Designing a nanobody against Alt a 1

The target, the major allergen Alt a 1: MQFTTIASLFAAAGLAAAAPLESRQDTASCPVTTEGDYVWKISEFYGRKPEGTYYNSLGFNIKATNGGTLDFTCSAQADKLEDHKWYSCGENSFMDFSFDSDRSGLLLKQKVSDDITYVATATLPNYCRAGGNGPKDFVCQGVADAYITLVTLPKSS

The starting nanobody: QVQLVESGGGLVQPGGSLRLSCAASGFTFSDYTLTWVRQAPGKGPEWIADISYKGNTYRDDSTKGRFTISRDNAKNTLYLQMTSLKPEDTALYYCTALGLADSPYGETRLYRGPGTQVTVSS

Co-folded model of the target and the binder:
């Protein structure tokens, strides 16, 4: 399975060639970053809270923003999904995610090589409505795409 | 100015225990998710345990329950209690701090300290 290196999942070879982020946005005009070798689009969020507090099902799509072919689904199901626990995306677990239910936060962790791990965070705006299986059953759906910017761990000094 | 400073490492015999600390300053500690990472010579970084800003914890199965992460927001300090140490636990241990985004377009803020060496050897 490691014959498919993590780099092949970006289809565009830009990740290796664009190691440092291009000079990054400042706070002028509050710009948003929606394209880049290190920016992924998160969409199609879905979650179910059978008791209104924890998820038992959670999922979303990840798509490259740099013209690459990365396009897949991350999801997890259990009797009770735990906040801040790392769950694997997809069949070739090169990427893990975790979530924060209070802030609708998503964390991504992607191991690109033995020496390089990327992390990222964003909120996943969503709206929850009655799920129909009891008074606390809720189904939550994304109301906007999120764009998550990956950063590598800083090198030790 | 952000600082993370680890301490508590050292030389310990197999089966021993250590408690690592990570003292933080320069940011609102209680708003960050904190992580212990280790890196052995010639190997990539290994994420050991996380603790969220709300205190939810996650521990990687590779330590098989021997390590416990905790935080004290009043002291701006992250801890890792290590027990039943084995030679394969020898590594540089460092903490990281990840600021959760406040929007779907947020910048990812990640900081790390210089680390503290743990050496498990007879």
């Amino acid at each position: 399975m490691q014959f498919t290196t993590i780099a092949s999942l970006f289809a565009a070879a830009g990740l290796a060639a664009a190691a440092p982020l291009e000079s990054r946005q400042d706070t002028a005009s509050c710009p948003v970053t929606t394209e880049g070798d290190y920016v992924w689009k998160i969409s199609e969020f879905y979650g179910r809270k059978p008791e209104g507090t924890y998820y038992n099902s959670l999922g979303f799509n990840i798509k490259a923003t740099n013209g690459g072919t990365l396009d897949f689904t991350c999801s997890a199901q259990a009797d009770k999904l735990e906040d801040h626990k790392w769950y694997s995306c997809g069949e070739n677990s090169f990427m893990d995610f975790s979530f924060d239910s209070d802030r609708s936060g998503l964390l991504l962790k992607q191991k690109v090589s033995d020496d390089i791990t990327y992390v990222a965070t964003a909120t996943l705006p969503n709206y929850c409505r009655a799920g129909g299986n009891g008074p606390k059953d809720f189904v939550c759906q994304g109301v906007a795409d999120a764009y998550i910017t990956l950063v590598t761990l800083p090198k030790s000094s | 100015q952000v600082q993370l400073v680890e301490s508590g490492g050292g030389l310990v015999q197999p089966g021993g225990s250590l408690r690592l600390s990570c003292a933080a300053s320069g940011f609102t500690f209680s708003d960050y998710t904190l992580t212990w990472v280790r890196q052995a010579p010639g190997k990539g970084p290994e994420w050991i345990a996380d603790i969220s800003y709300k205190g939810n914890t996650y521990r990687d199965d590779s330590t098989k329950g021997r390590f416990t992460i905790s935080r004290d927001n009043a002291k701006n300090t992250l801890y890792l209690q290590m027990t039943s140490l084995k030679p394969e636990d020898t590594a540089l241990y460092y903490c990281t701090a990840l600021g959760l985004a406040d929007s779907p377009y947020g910048e990812t803020r990640l900081y790390r300290g210089p680390g503290t060496q743990v050496t498990v050897s007879s």

The site spans target strands and their neighbouring loops. The binder's CDR2 faces target His84, Trp86 and the acidic pair Asp100 and Asp102. Its CDR3 lies along the strands carrying target Thr121, Thr123, Tyr147 and Thr149, while its framework helps cover target Val119 and Leu153.

All structures and outcomes here are computed predictions, and experiments might disagree. Numbering runs sequentially along each chain, without an antibody scheme. Each variant mutates the reference, meaning the best binder so far.

1. In the N56S, E107Q, L110K variant, predicted recognition of the target is far poorer than in the starting design. Binder Leu110 normally rests against target Val119, Val151, Leu153 and Pro154, binder Asn56 touches target His84, and binder Glu107 has no steady partner. The variant cannot be placed reliably. A charged lysine plausibly suits that hydrophobic patch badly, though its effect is not isolated.

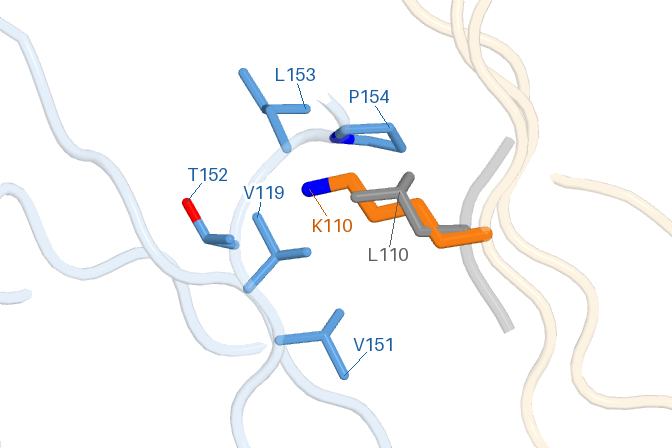
L110K laid onto the earlier pose, with the old side chain gray, the new one orange, and target Val119, Val151, Leu153 and Pro154 blue. In every panel, a dashed line is a polar contact in that particular model; the text follows the consensus of the predictions, so the two can differ.

2. With L34M, Y58N and A101G, the nanobody is predicted to bind more readily, and this variant becomes the reference. Binder Asn58 keeps the tyrosine's packing against target Lys85 and Trp86 and adds a hydrogen bond to the target His84 backbone. Binder Gly101 trades alanine's packing on target Thr121 and Ala122 for a backbone hydrogen bond to target Thr123, which loses its bonds to binder Ser103. Binder Gln39 gains target Lys155 and Ser156, while binder position 34 still makes no steady contact. The new hydrogen bonds may explain the gain, but no single mutation can be credited.

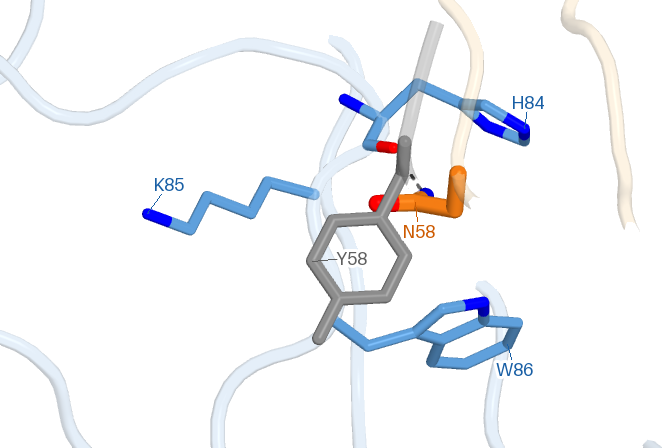
Y58N beside target His84, Lys85 and Trp86.

3. For K54V with N58D, modelled binding deteriorates sharply relative to the reference. Binder Lys54 forms salt bridges with target Asp83, Asp100 and Asp102, whereas valine only grazes target His84. Binder Asp58 gains a salt bridge to target Lys109 but gives up the hydrogen bond to target His84. Leaving the acidic cluster without its lysine is a likely cost.

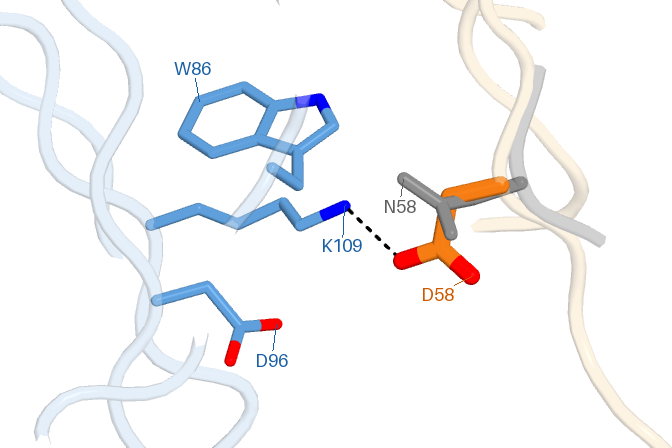
N58D near target Trp86, Asp96 and Lys109, with the old binder laid onto the new pose.

4. The N56Y, N58Y variant shows much poorer predicted binding. Binder Tyr56 still lies against target His84 and binder Tyr58 against target Trp86, but the hydrogen bonds from binder positions 50, 52 and 58 to that histidine all disappear. Two bulky rings may disturb a polar network that smaller amides allow.

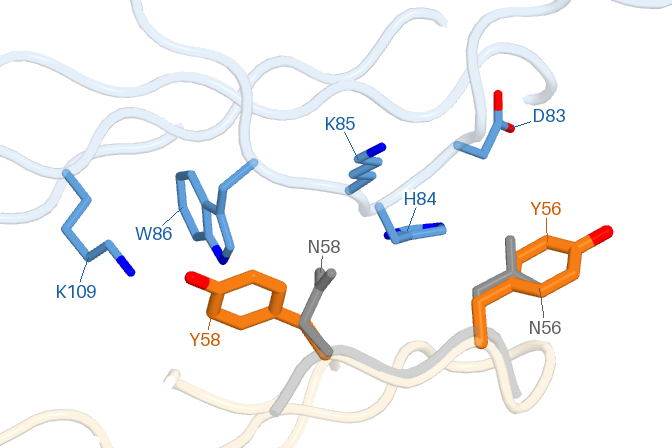
N58Y and N56Y beside target His84, Lys85 and Trp86.

5. Frankly, the D50Y, E107Y mutant looks like a large step backward in the prediction. Binder Asp50 hydrogen-bonds to target His84 and Trp86, and a much larger, neutral tyrosine probably cannot reproduce that geometry. No dependable complex emerges, however, and the change at binder position 107 may also contribute.

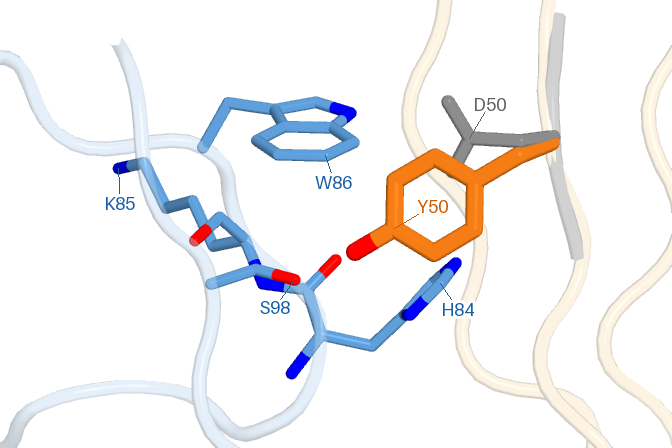
D50Y laid onto the earlier pose, near target His84, Trp86 and Ser98.

6. Computed against the reference, E107H with Y111D is strongly negative for binding. Neither binder Glu107 nor binder Tyr111 touches the target steadily, yet the variant has no convincing docked position. The contacts do not explain this result.

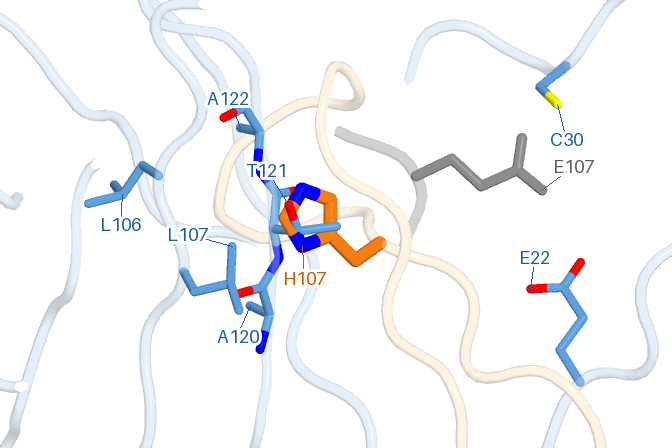
E107H laid onto the earlier pose, near target Ala120, Thr121 and Ala122.

7. In the E107V, T108I variant, recognition is expected to be far poorer. Binder Thr108 sits against target Ala120, Thr121 and Val151 and hydrogen-bonds to the backbone of target Thr121 and Thr149. Isoleucine keeps the branching but lacks the hydroxyl, which could explain why placement becomes uncertain. Binder Glu107 is replaced again, though, so the cause is unresolved.

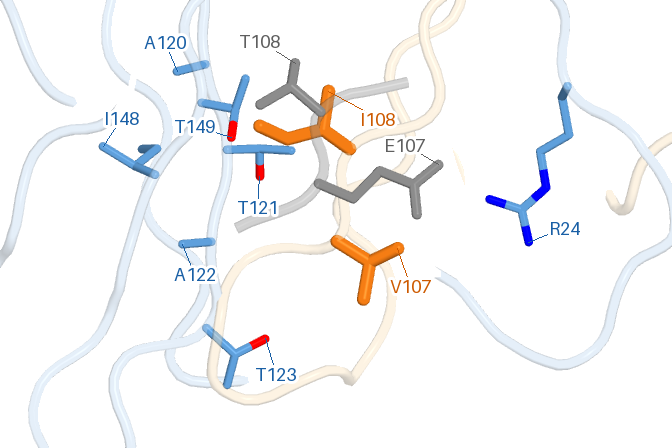
T108I and E107V laid onto the earlier pose, near target Ala120, Thr121 and Thr149.

8. Carrying N56T, N58K and P104K, the nanobody is predicted to bind much less readily. Its position on the target is unclear, so only the old contacts guide us. Binder Pro104 nestles against target Pro125 and Ala146 and pairs its backbone with target Tyr147, an arrangement a flexible lysine may loosen. Binder Lys58 would also bring positive charge near target Lys85.

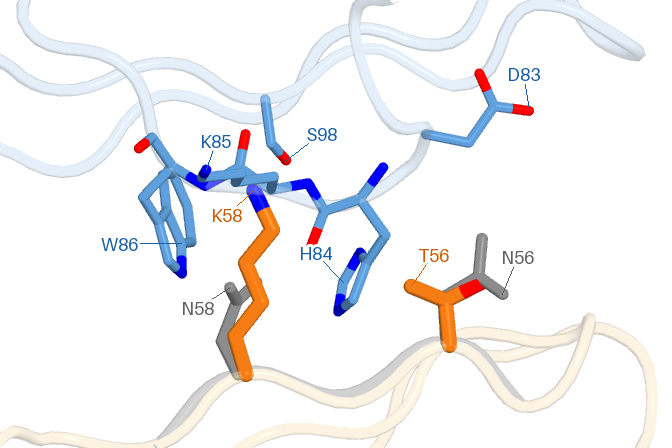
N58K and N56T laid onto the earlier pose, near target His84, Lys85 and Trp86.

9. For Y53E, K54W and N56H, modelled binding deteriorates, though less drastically. Binder Glu53 loses the tyrosine's hold on target Asp100 and Arg103. Binder Trp54 takes up packing on that pair but forfeits the lysine's salt bridges, while binder His56 stays against target His84. The tryptophan may partly offset a poorer charge match.

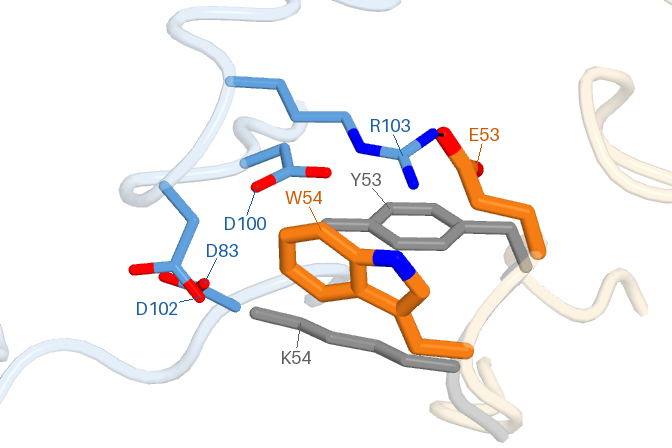
K54W and Y53E beside target Asp83, Asp100, Asp102 and Arg103.

10. The T33D, N58Y, G101A variant shows far poorer computed binding. It undoes two mutations from variant 2 and puts a charge where binder Thr33 meets hydrophobic target Leu107. No trustworthy pose results. Since the starting binder docks with Tyr58 and Ala101, the aspartate is a reasonable suspect, though an unproven one.

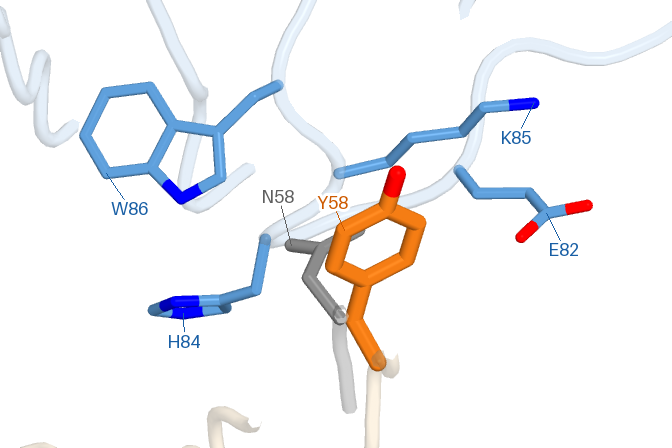
N58Y beside target Glu82, His84, Lys85 and Trp86.

11. The N58Y, Y105H, Y111T mutant looks like a major setback for predicted binding. Binder Tyr105 lies against target Val32 and Tyr147, which a smaller, more polar histidine might cover less well. The binder also loses the Asn58 amide beside target His84. Without a reliable structure, these effects cannot be separated from that of Y111T.

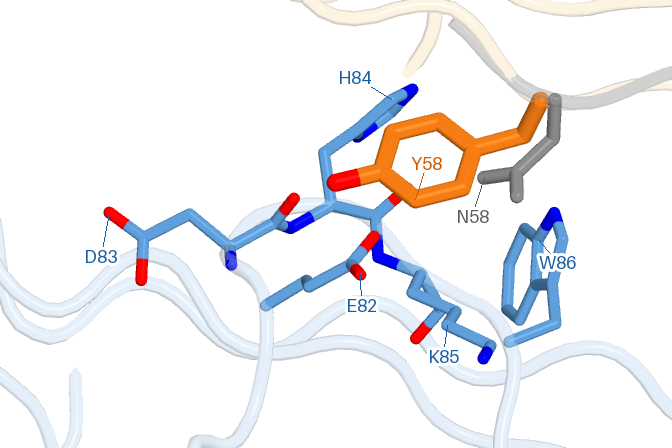
N58Y laid onto the earlier pose, near target His84, Lys85 and Trp86.

12. Compared with the reference, G99Q, R109Q and Y111D compute as strongly negative for binding. Binder Gly99 only brushes target Thr121, binder Arg109 scarcely reaches target Thr27, and binder Tyr111 has no steady partner. Such slight contacts do not explain why docking becomes uncertain, although an altered CDR3 shape is possible.

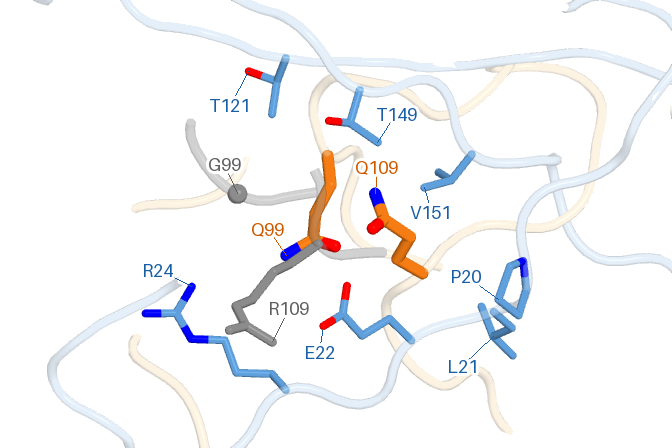
R109Q and G99Q laid onto the earlier pose, near target Glu22, Arg24, Thr121 and Thr149.

13. In the K54D, L100Y, G106T variant, predicted recognition is far poorer. No clear pose forms, and each mutation has a plausible cost. Binder Asp54 would face the target's acidic cluster, and binder Tyr100 adds bulk against target Arg103 and Gly105. Threonine may restrict the backbone through which binder Gly106 hydrogen-bonds to target Tyr147 and Thr149.

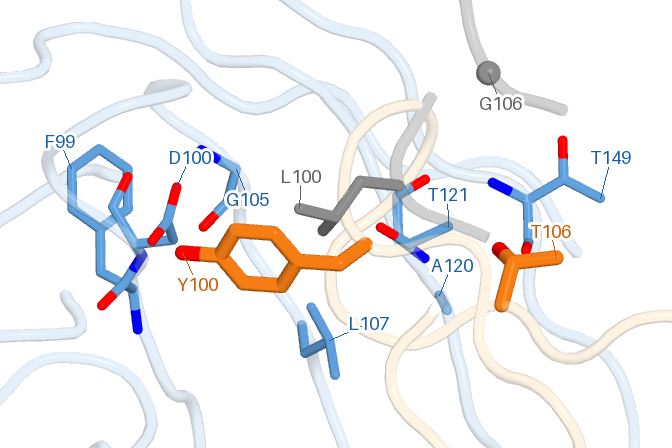
L100Y and G106T laid onto the earlier pose, near target Asp100, Gly105, Thr121 and Thr149.

14. With T33S, N58Y and R109L, the nanobody is expected to bind much less readily. The pose shifts: binder Ser33 loses the packing on target Leu107, binder Tyr58 merely leans on target His84, and binder Leu109 has no steady contact. Every return to binder Tyr58 has fared badly, although always alongside other mutations.

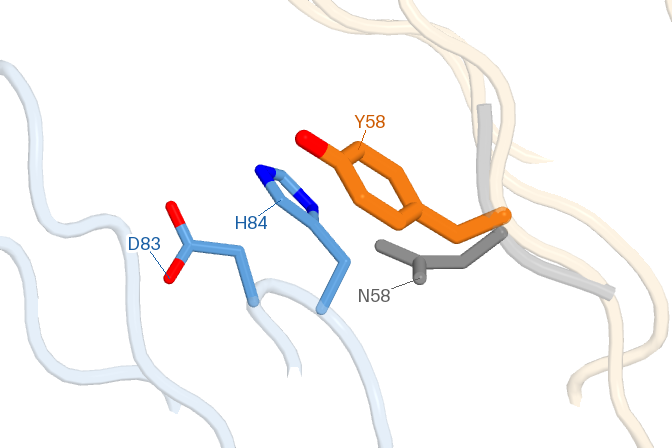
N58Y near target Asp83 and His84, with the old binder laid onto the new pose.

15. For N56R, G106F and T108A, computed binding deteriorates steeply. In a shifted pose, binder Arg56 forms a salt bridge with target Glu82 but lies close to positively charged target Lys85. Binder positions 106 and 108 lose their hydrogen bonds to target Thr121, Tyr147 and Thr149. The new charge pair apparently cannot compensate.

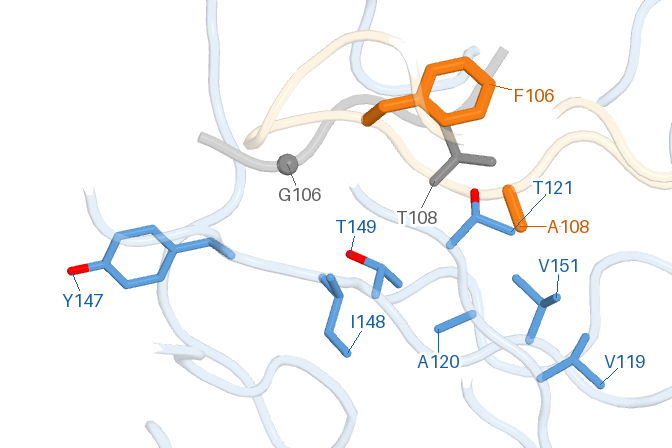
T108A and G106F beside target Ala120, Thr121, Tyr147 and Thr149.

16. The I51V, G99K variant shows better predicted binding and becomes the reference. Before and after, binder position 51 only grazes target His84, and binder position 99 target Thr121. Nearby, however, binder Leu100 gains packing on target Asp100, binder Gly101 hydrogen-bonds to target Thr121, and binder Ser103 recovers its backbone pairing with target Thr123. The benefit may be indirect, through a better seated CDR3, and cannot be assigned to either mutation alone.

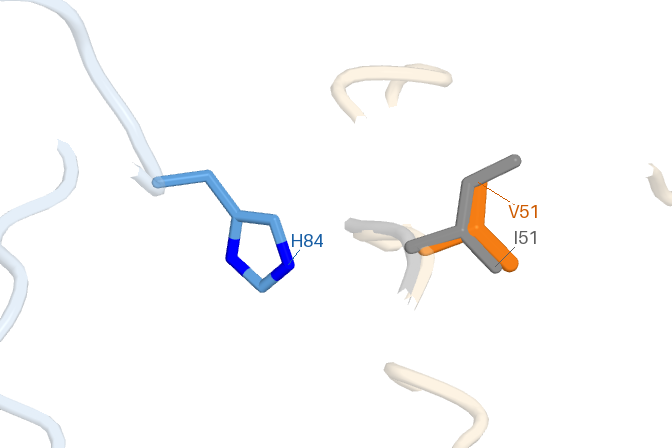
I51V beside target His84.

The best design overall is variant 16, which carries L34M, I51V, Y58N, G99K and A101G. It is predicted to bind far better than the start, with a confidently modelled interface.

Its sequence: QVQLVESGGGLVQPGGSLRLSCAASGFTFSDYTMTWVRQAPGKGPEWIADVSYKGNTNRDDSTKGRFTISRDNAKNTLYLQMTSLKPEDTALYYCTALKLGDSPYGETRLYRGPGTQVTVSS

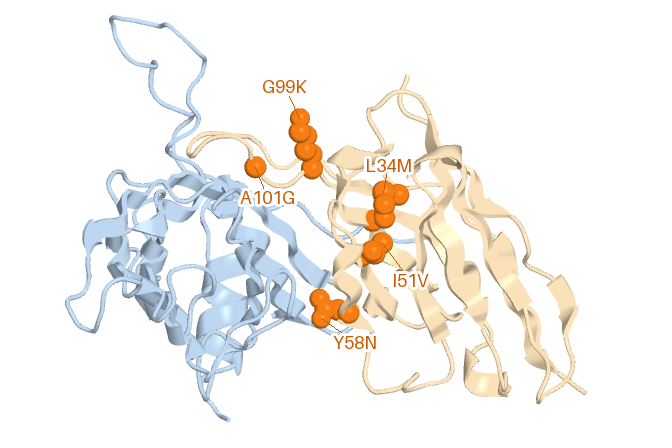
The final complex, with the target pale blue, the binder pale orange and side chains that differ from the start as orange spheres.

What does Alt a 1 want from a binder? Because every variant combines mutations, the preferences at single positions are inferences. In CDR2, the predictions favor compact polar residues, binder Asp50, Ser52, Asn56 and Asn58, around target His84 and Trp86. They also favor aromatic binder Tyr53 against target Asp100 and Arg103, and a positive charge at binder position 54 facing target Asp83, Asp100 and Asp102.

In CDR3, they favor a loop that hydrogen-bonds along the target strands, with glycine at binder positions 101 and 106, serine at 103, proline at 104 and a threonine hydroxyl at 108. Binder Tyr105 supplies a ring against target Val32 and Tyr147, while hydrophobic binder Trp47 and Leu110 cover the patch around target Leu153.

The predictions argue against charges on hydrophobic contacts, an acid facing the acidic cluster, and bulky rings at binder positions 50 and 58. They also counsel care with binder Glu107, Arg109 and Tyr111: these make little or no contact with the target, yet every variant that replaces one is predicted to bind far worse.